User: The target is a thioredoxin family protein from Chloroflexota: MEIQLLYFEDCPSWQNALSNLRTVLKEIDLNIEINLREVKSDKEAQETKFLGSPSFQLNGQDFWHEERQSYWMNCRVYITPEGLKGWPTIEILRQKLVELITDKENIK
The starting binder is a nanobody: QLQLVESGGGLVQAGGSLRLSCTASGSVRAMGWFRQGPGKEREFVAYILWGSGRTYYADSVKGRFTISRDNAKNTLYLQMNSLKSEDTAVYYCAALSDDDPDSSVWGKGTRVTVSS
Where do they meet?

Expert: Mostly on target loops between E66 and W87. Binder F34, F44, Y47, L49 and L96 cover a hydrophobic patch formed by target V77, I79 and L84. Numbering is sequential along each chain, with no antibody scheme. Every structure and effect on binding here comes from computation, not experiment.

User: Binder A30 grazes target V77 and L84. Would A30T likely compromise the hold?

Expert: Unlikely; the predicted hold stays about the same. Threonine rests against target V77, while binder W106 loses contact with target E82. The start remains the baseline, the best design so far.

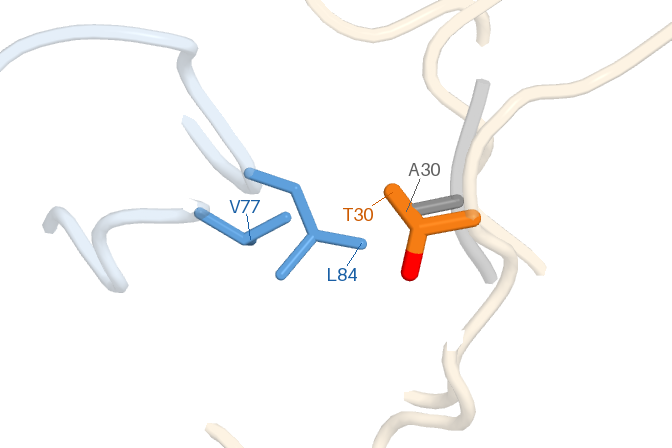
A30T beside target V77 and L84, with the old side chain gray, the new one orange and target residues blue. In every panel, a dashed line is a polar contact in that particular model; the text goes by what most predictions agree on, which may be fewer bonds.

User: Binder R54 lies against target W72. Tighter or looser binding after R54S?

Expert: Neither, really, in the prediction. Serine makes no lasting contact, which suggests arginine brings little net benefit here. The baseline stands.

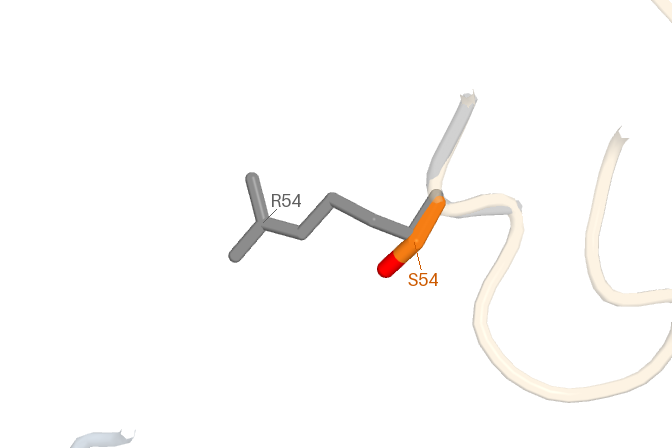
R54S, with the old binder laid onto the new pose and no target residue near enough to draw.

User: Binder L49 contacts target V77, and A95 skims target L84. Does binding survive L49I with A95T intact?

Expert: Yes, it is predicted to be essentially unchanged. Both new residues repeat the old contacts, and neither is kept.

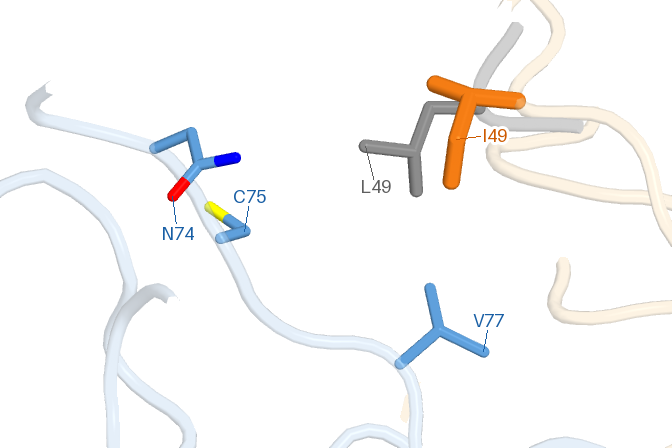
L49I with target N74, C75 and V77.

User: Binder R29 brushes target P12 and S13, and M31 brushes target L84. Would R29Y with M31V compromise the hold?

Expert: Unlikely; the hold is expected to tighten, and this mutant becomes the baseline. Y29 hydrogen-bonds to the backbone of target C75 and lies against C75 and V77, while V31 still only brushes L84. Binder L96 also reaches target V77. The tyrosine looks like the main contributor, but the paired mutations leave that unproven.

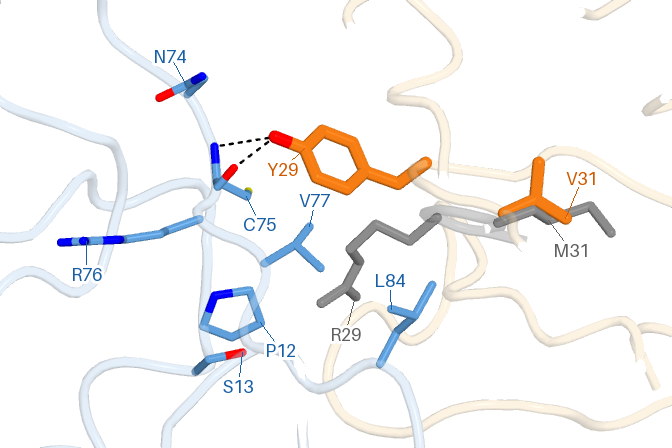
R29Y and M31V with target P12, S13, C75, V77 and L84.

User: Binder A30 now sits against target V77. Tighter or looser after A30M?

Expert: Far looser, by prediction, so alanine stays. The mutant has no reliable pose from which to read contacts. Methionine may simply be too long for the space.

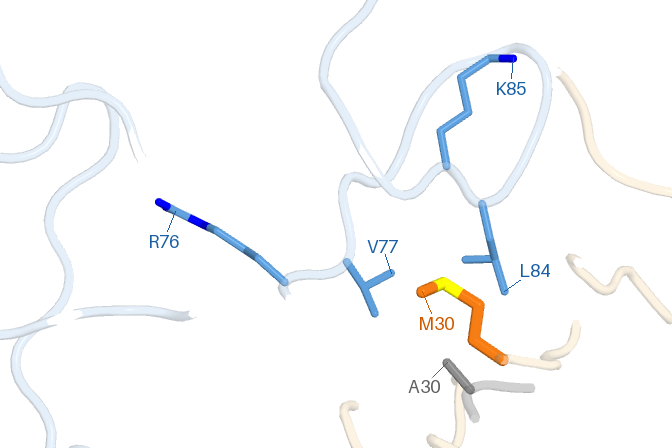
A30M with target R76, V77, L84 and K85.

User: Binder P101 rests on target P12. Does binding survive P101F intact?

Expert: Yes, and predicted binding improves, so F101 joins the baseline. It settles against target C75 and G86 and forms a backbone-to-backbone hydrogen bond with G86. Phenylalanine offers a broad ring and the backbone NH that proline lacks, and both may help. Binder Y56 also gains contact with target E66 and a hydrogen bond to R68.

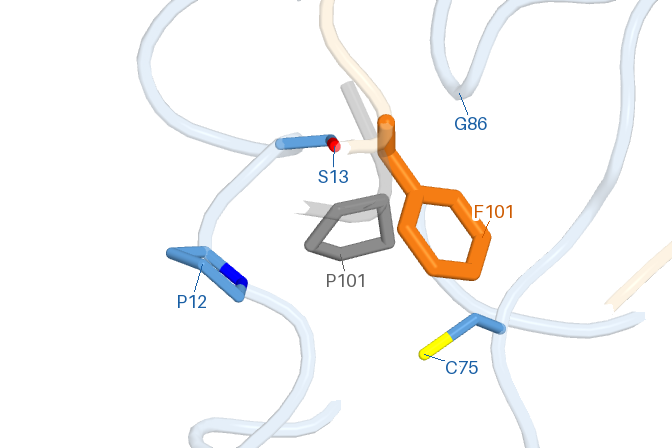
P101F with target P12, S13, C75 and G86.

User: Binder Y29 engages target C75 and V77, while D99 has no stable partner. Would Y29Q with D99N compromise the hold?

Expert: Yes, the modelled hold weakens, and the pair is dropped. Q29 only skims those residues and loses the backbone hydrogen bond, while N99 remains unengaged. Binder Y56 also loses its bond to target R68. Removing the tyrosine is the likelier cause, though it is not isolated.

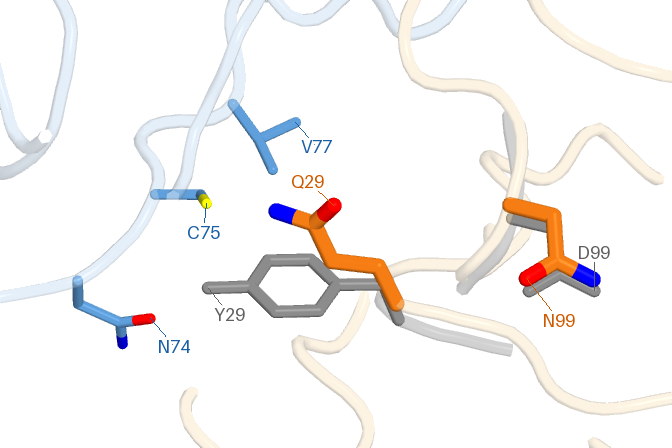
Y29Q and D99N with target N74, C75 and V77.

User: Binder Y47 covers target V77, I79 and L84. Tighter or looser after Y47S?

Expert: Neither, as computed, and the baseline keeps tyrosine. Serine hardly reaches target I79 and L84, but binder L49 and Y56 pick up target V77 and I79, respectively. These neighbours may compensate for the missing ring.

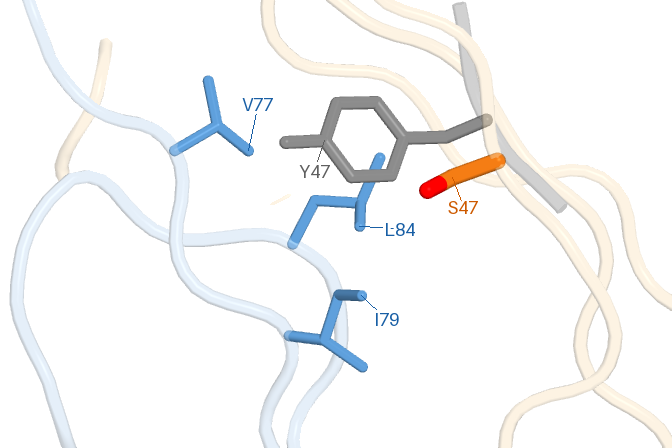
Y47S with target V77, I79 and L84.

User: Binder R54 now lies against target R68, another positive charge. Does binding survive R54I intact?

Expert: Yes, and it is predicted to improve, making this the baseline. Isoleucine contacts target R68 and W72, binder Y47 regains a hydrogen bond to the target V77 backbone, and binder L49 meets V77 again. Serine also removes the charge, without benefit in the starting design, so the gain plausibly combines nonpolar contact with relief of repulsion.

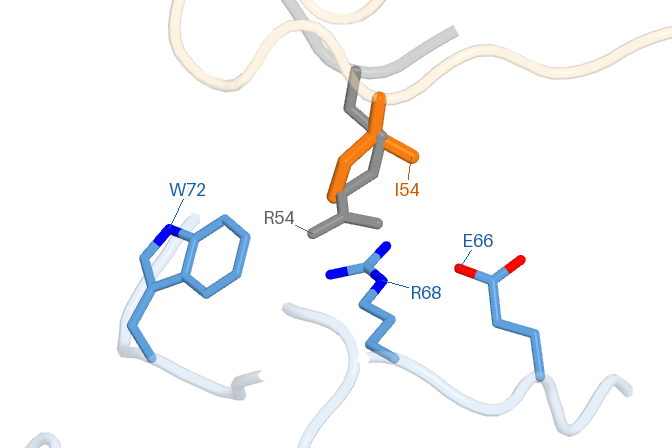
R54I with target E66, R68 and W72.

User: Binder S104 hydrogen-bonds to the backbone of target L84. Would S104H compromise the hold?

Expert: Yes, a weaker hold is predicted, so serine stays. Histidine loses that bond and merely grazes target K85, while binder Y47 and Y56 lose bonds to target V77 and E66. A small hydroxyl probably fits against this backbone where a ring cannot.

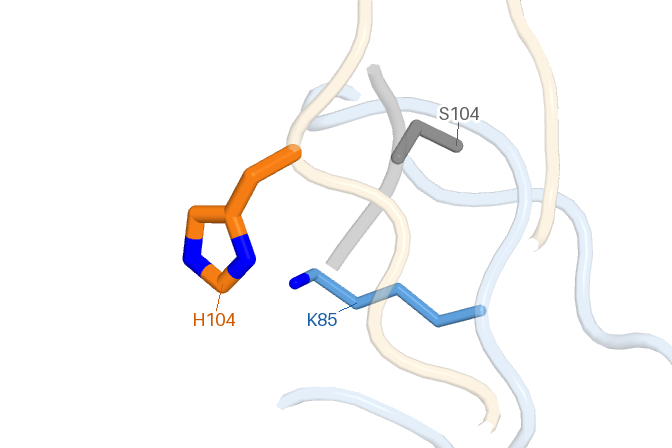
S104H with target K85, the old binder laid onto the new pose.

User: Binder D102 touches target W87 and bonds through its own backbone to target K85. Tighter or looser after D102V?

Expert: Neither, really, in the model. Valine keeps both interactions, so the negative charge appears dispensable. The baseline is unchanged.

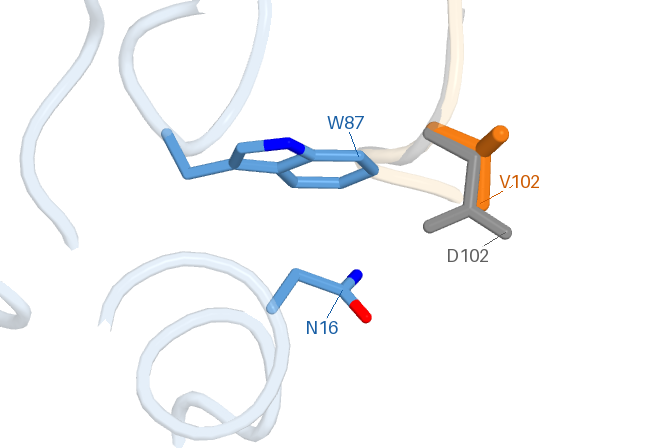
D102V with target N16 and W87.

User: Binder L96 contacts target V77, L84 and K85, and F101 contacts target C75 and G86. Does binding survive L96R with F101P intact?

Expert: No, predicted binding weakens, and neither mutation is kept. R96 bonds to the backbone of target R76 but retains only L84 of its old partners. Proline loses the bond to target G86 and makes only glancing contacts. Undoing P101F could explain the decline, so arginine's own effect is unclear.

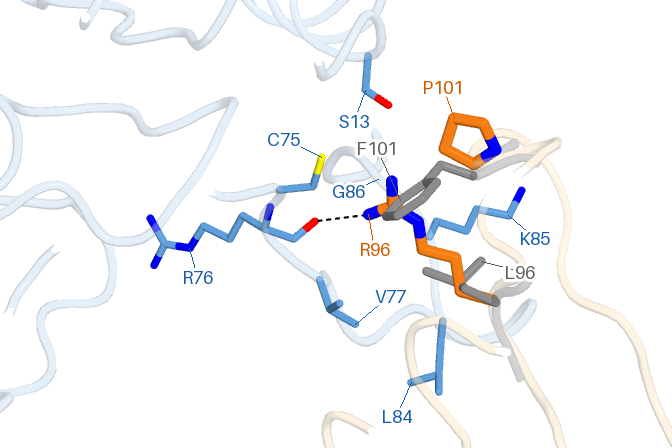
L96R and F101P with target C75, R76, V77, L84, K85 and G86.

User: Binder V31 just reaches target L84. Would V31P compromise the hold?

Expert: Unlikely; the computed hold is about the same. Proline is equally peripheral, although binder F34 loses contact with target I79. Valine stays.

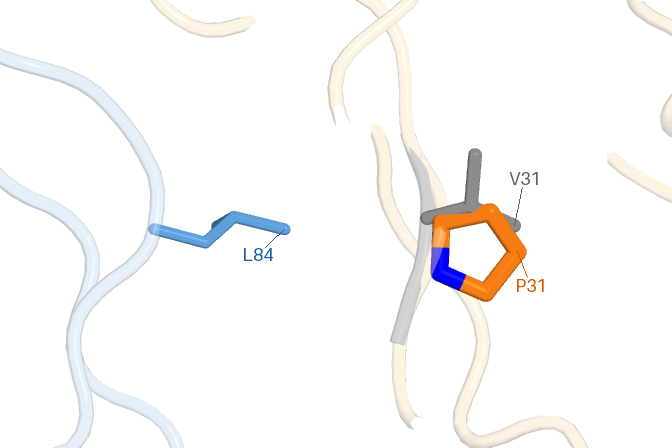
V31P with target L84.

User: Back to binder A30, against target V77. Tighter or looser after A30Y?

Expert: Looser, the prediction says, so it is dropped. Y30 bonds to the target C75 backbone and contacts C75, R76 and V77, but binder Y29, Y47 and L49 each lose an interaction with V77. The ring seems to make its contacts at its neighbours' expense.

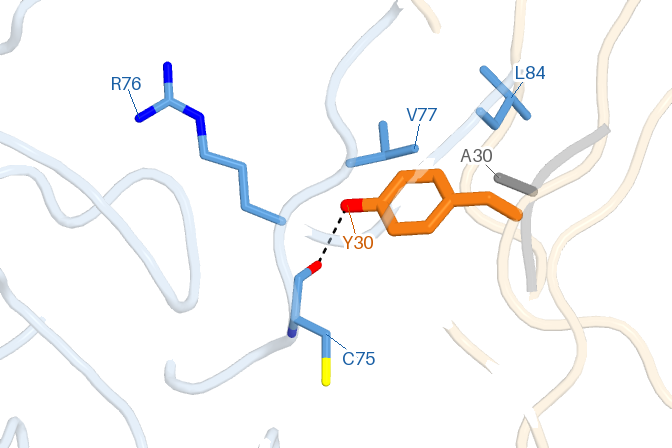
A30Y with target C75, R76, V77 and L84.

User: Does binding survive A30V, at that same contact with target V77?

Expert: No, it is expected to weaken, and alanine remains. Valine touches target V77 and L84, yet binder Y47 loses its bond to V77 and L49 loses its contact. Crowding is plausible. Similarly sized threonine is tolerated in the starting design, so the space may be tighter with Y29 and the later mutations present.

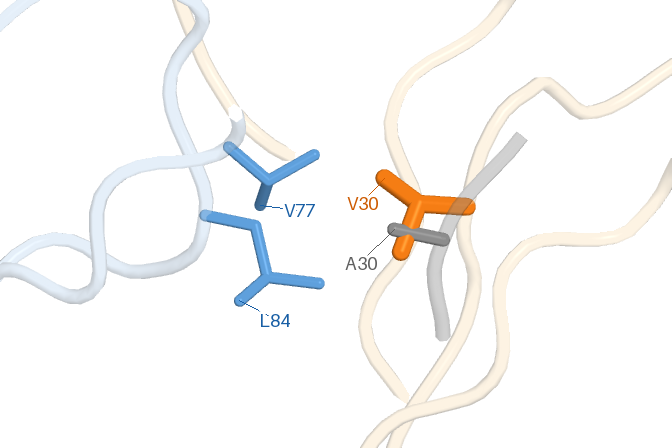
A30V with target V77 and L84.

User: Binder V31 skims target L84, and S97 has no consistent contact. Would V31M with S97A compromise the hold?

Expert: Unlikely; the predicted hold hardly moves, and the baseline stands. Methionine also skims target L84, and alanine finds no partner. This supports the inference that R29Y drives the earlier paired gain.

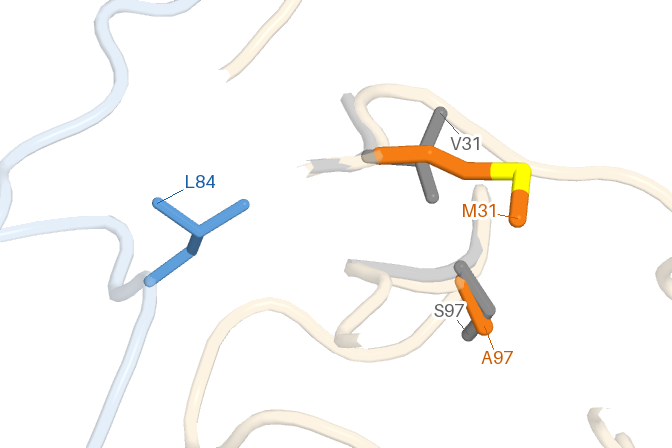
V31M and S97A with target L84.

User: Which design comes out best overall?

Expert: The one carrying R29Y, M31V, R54I and P101F: QLQLVESGGGLVQAGGSLRLSCTASGSVYAVGWFRQGPGKEREFVAYILWGSGITYYADSVKGRFTISRDNAKNTLYLQMNSLKSEDTAVYYCAALSDDDFDSSVWGKGTRVTVSS
It is predicted to bind far better than the start, with a confidently modelled interface.

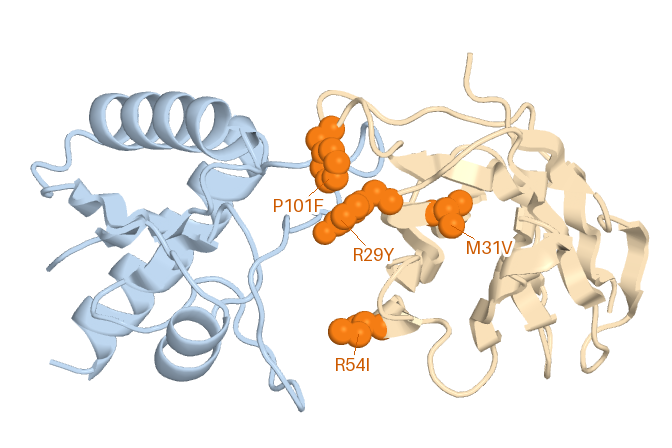
The whole final complex, target pale blue and binder pale orange, with side chains that differ from the start as orange spheres.

User: What does this target want from a binder?

Expert: The predictions favor nonpolar cover over target V77, I79 and L84, supplied by binder F34, F44, Y47, L49 and L96, together with hydrogen bonds to the target's loop backbone. They favor aromatics near target C75: tyrosine at binder 29, bonding to its backbone, and phenylalanine at 101, bonding to target G86. Binder 54 does best with an uncharged, hydrophobic side chain beside target R68 and W72, while binder Y56 bonds to target E66 and R68. Small residues suit binder 30 and 104, namely alanine and serine.

Binder 31, 47, 49 and 102 tolerate the substitutions tried. The predictions argue against bulk at 30 or 104, proline at 101, a positive charge facing target R68, and probably loss of the ring at 29. Added contacts appear to help little when they displace the existing ones around target V77.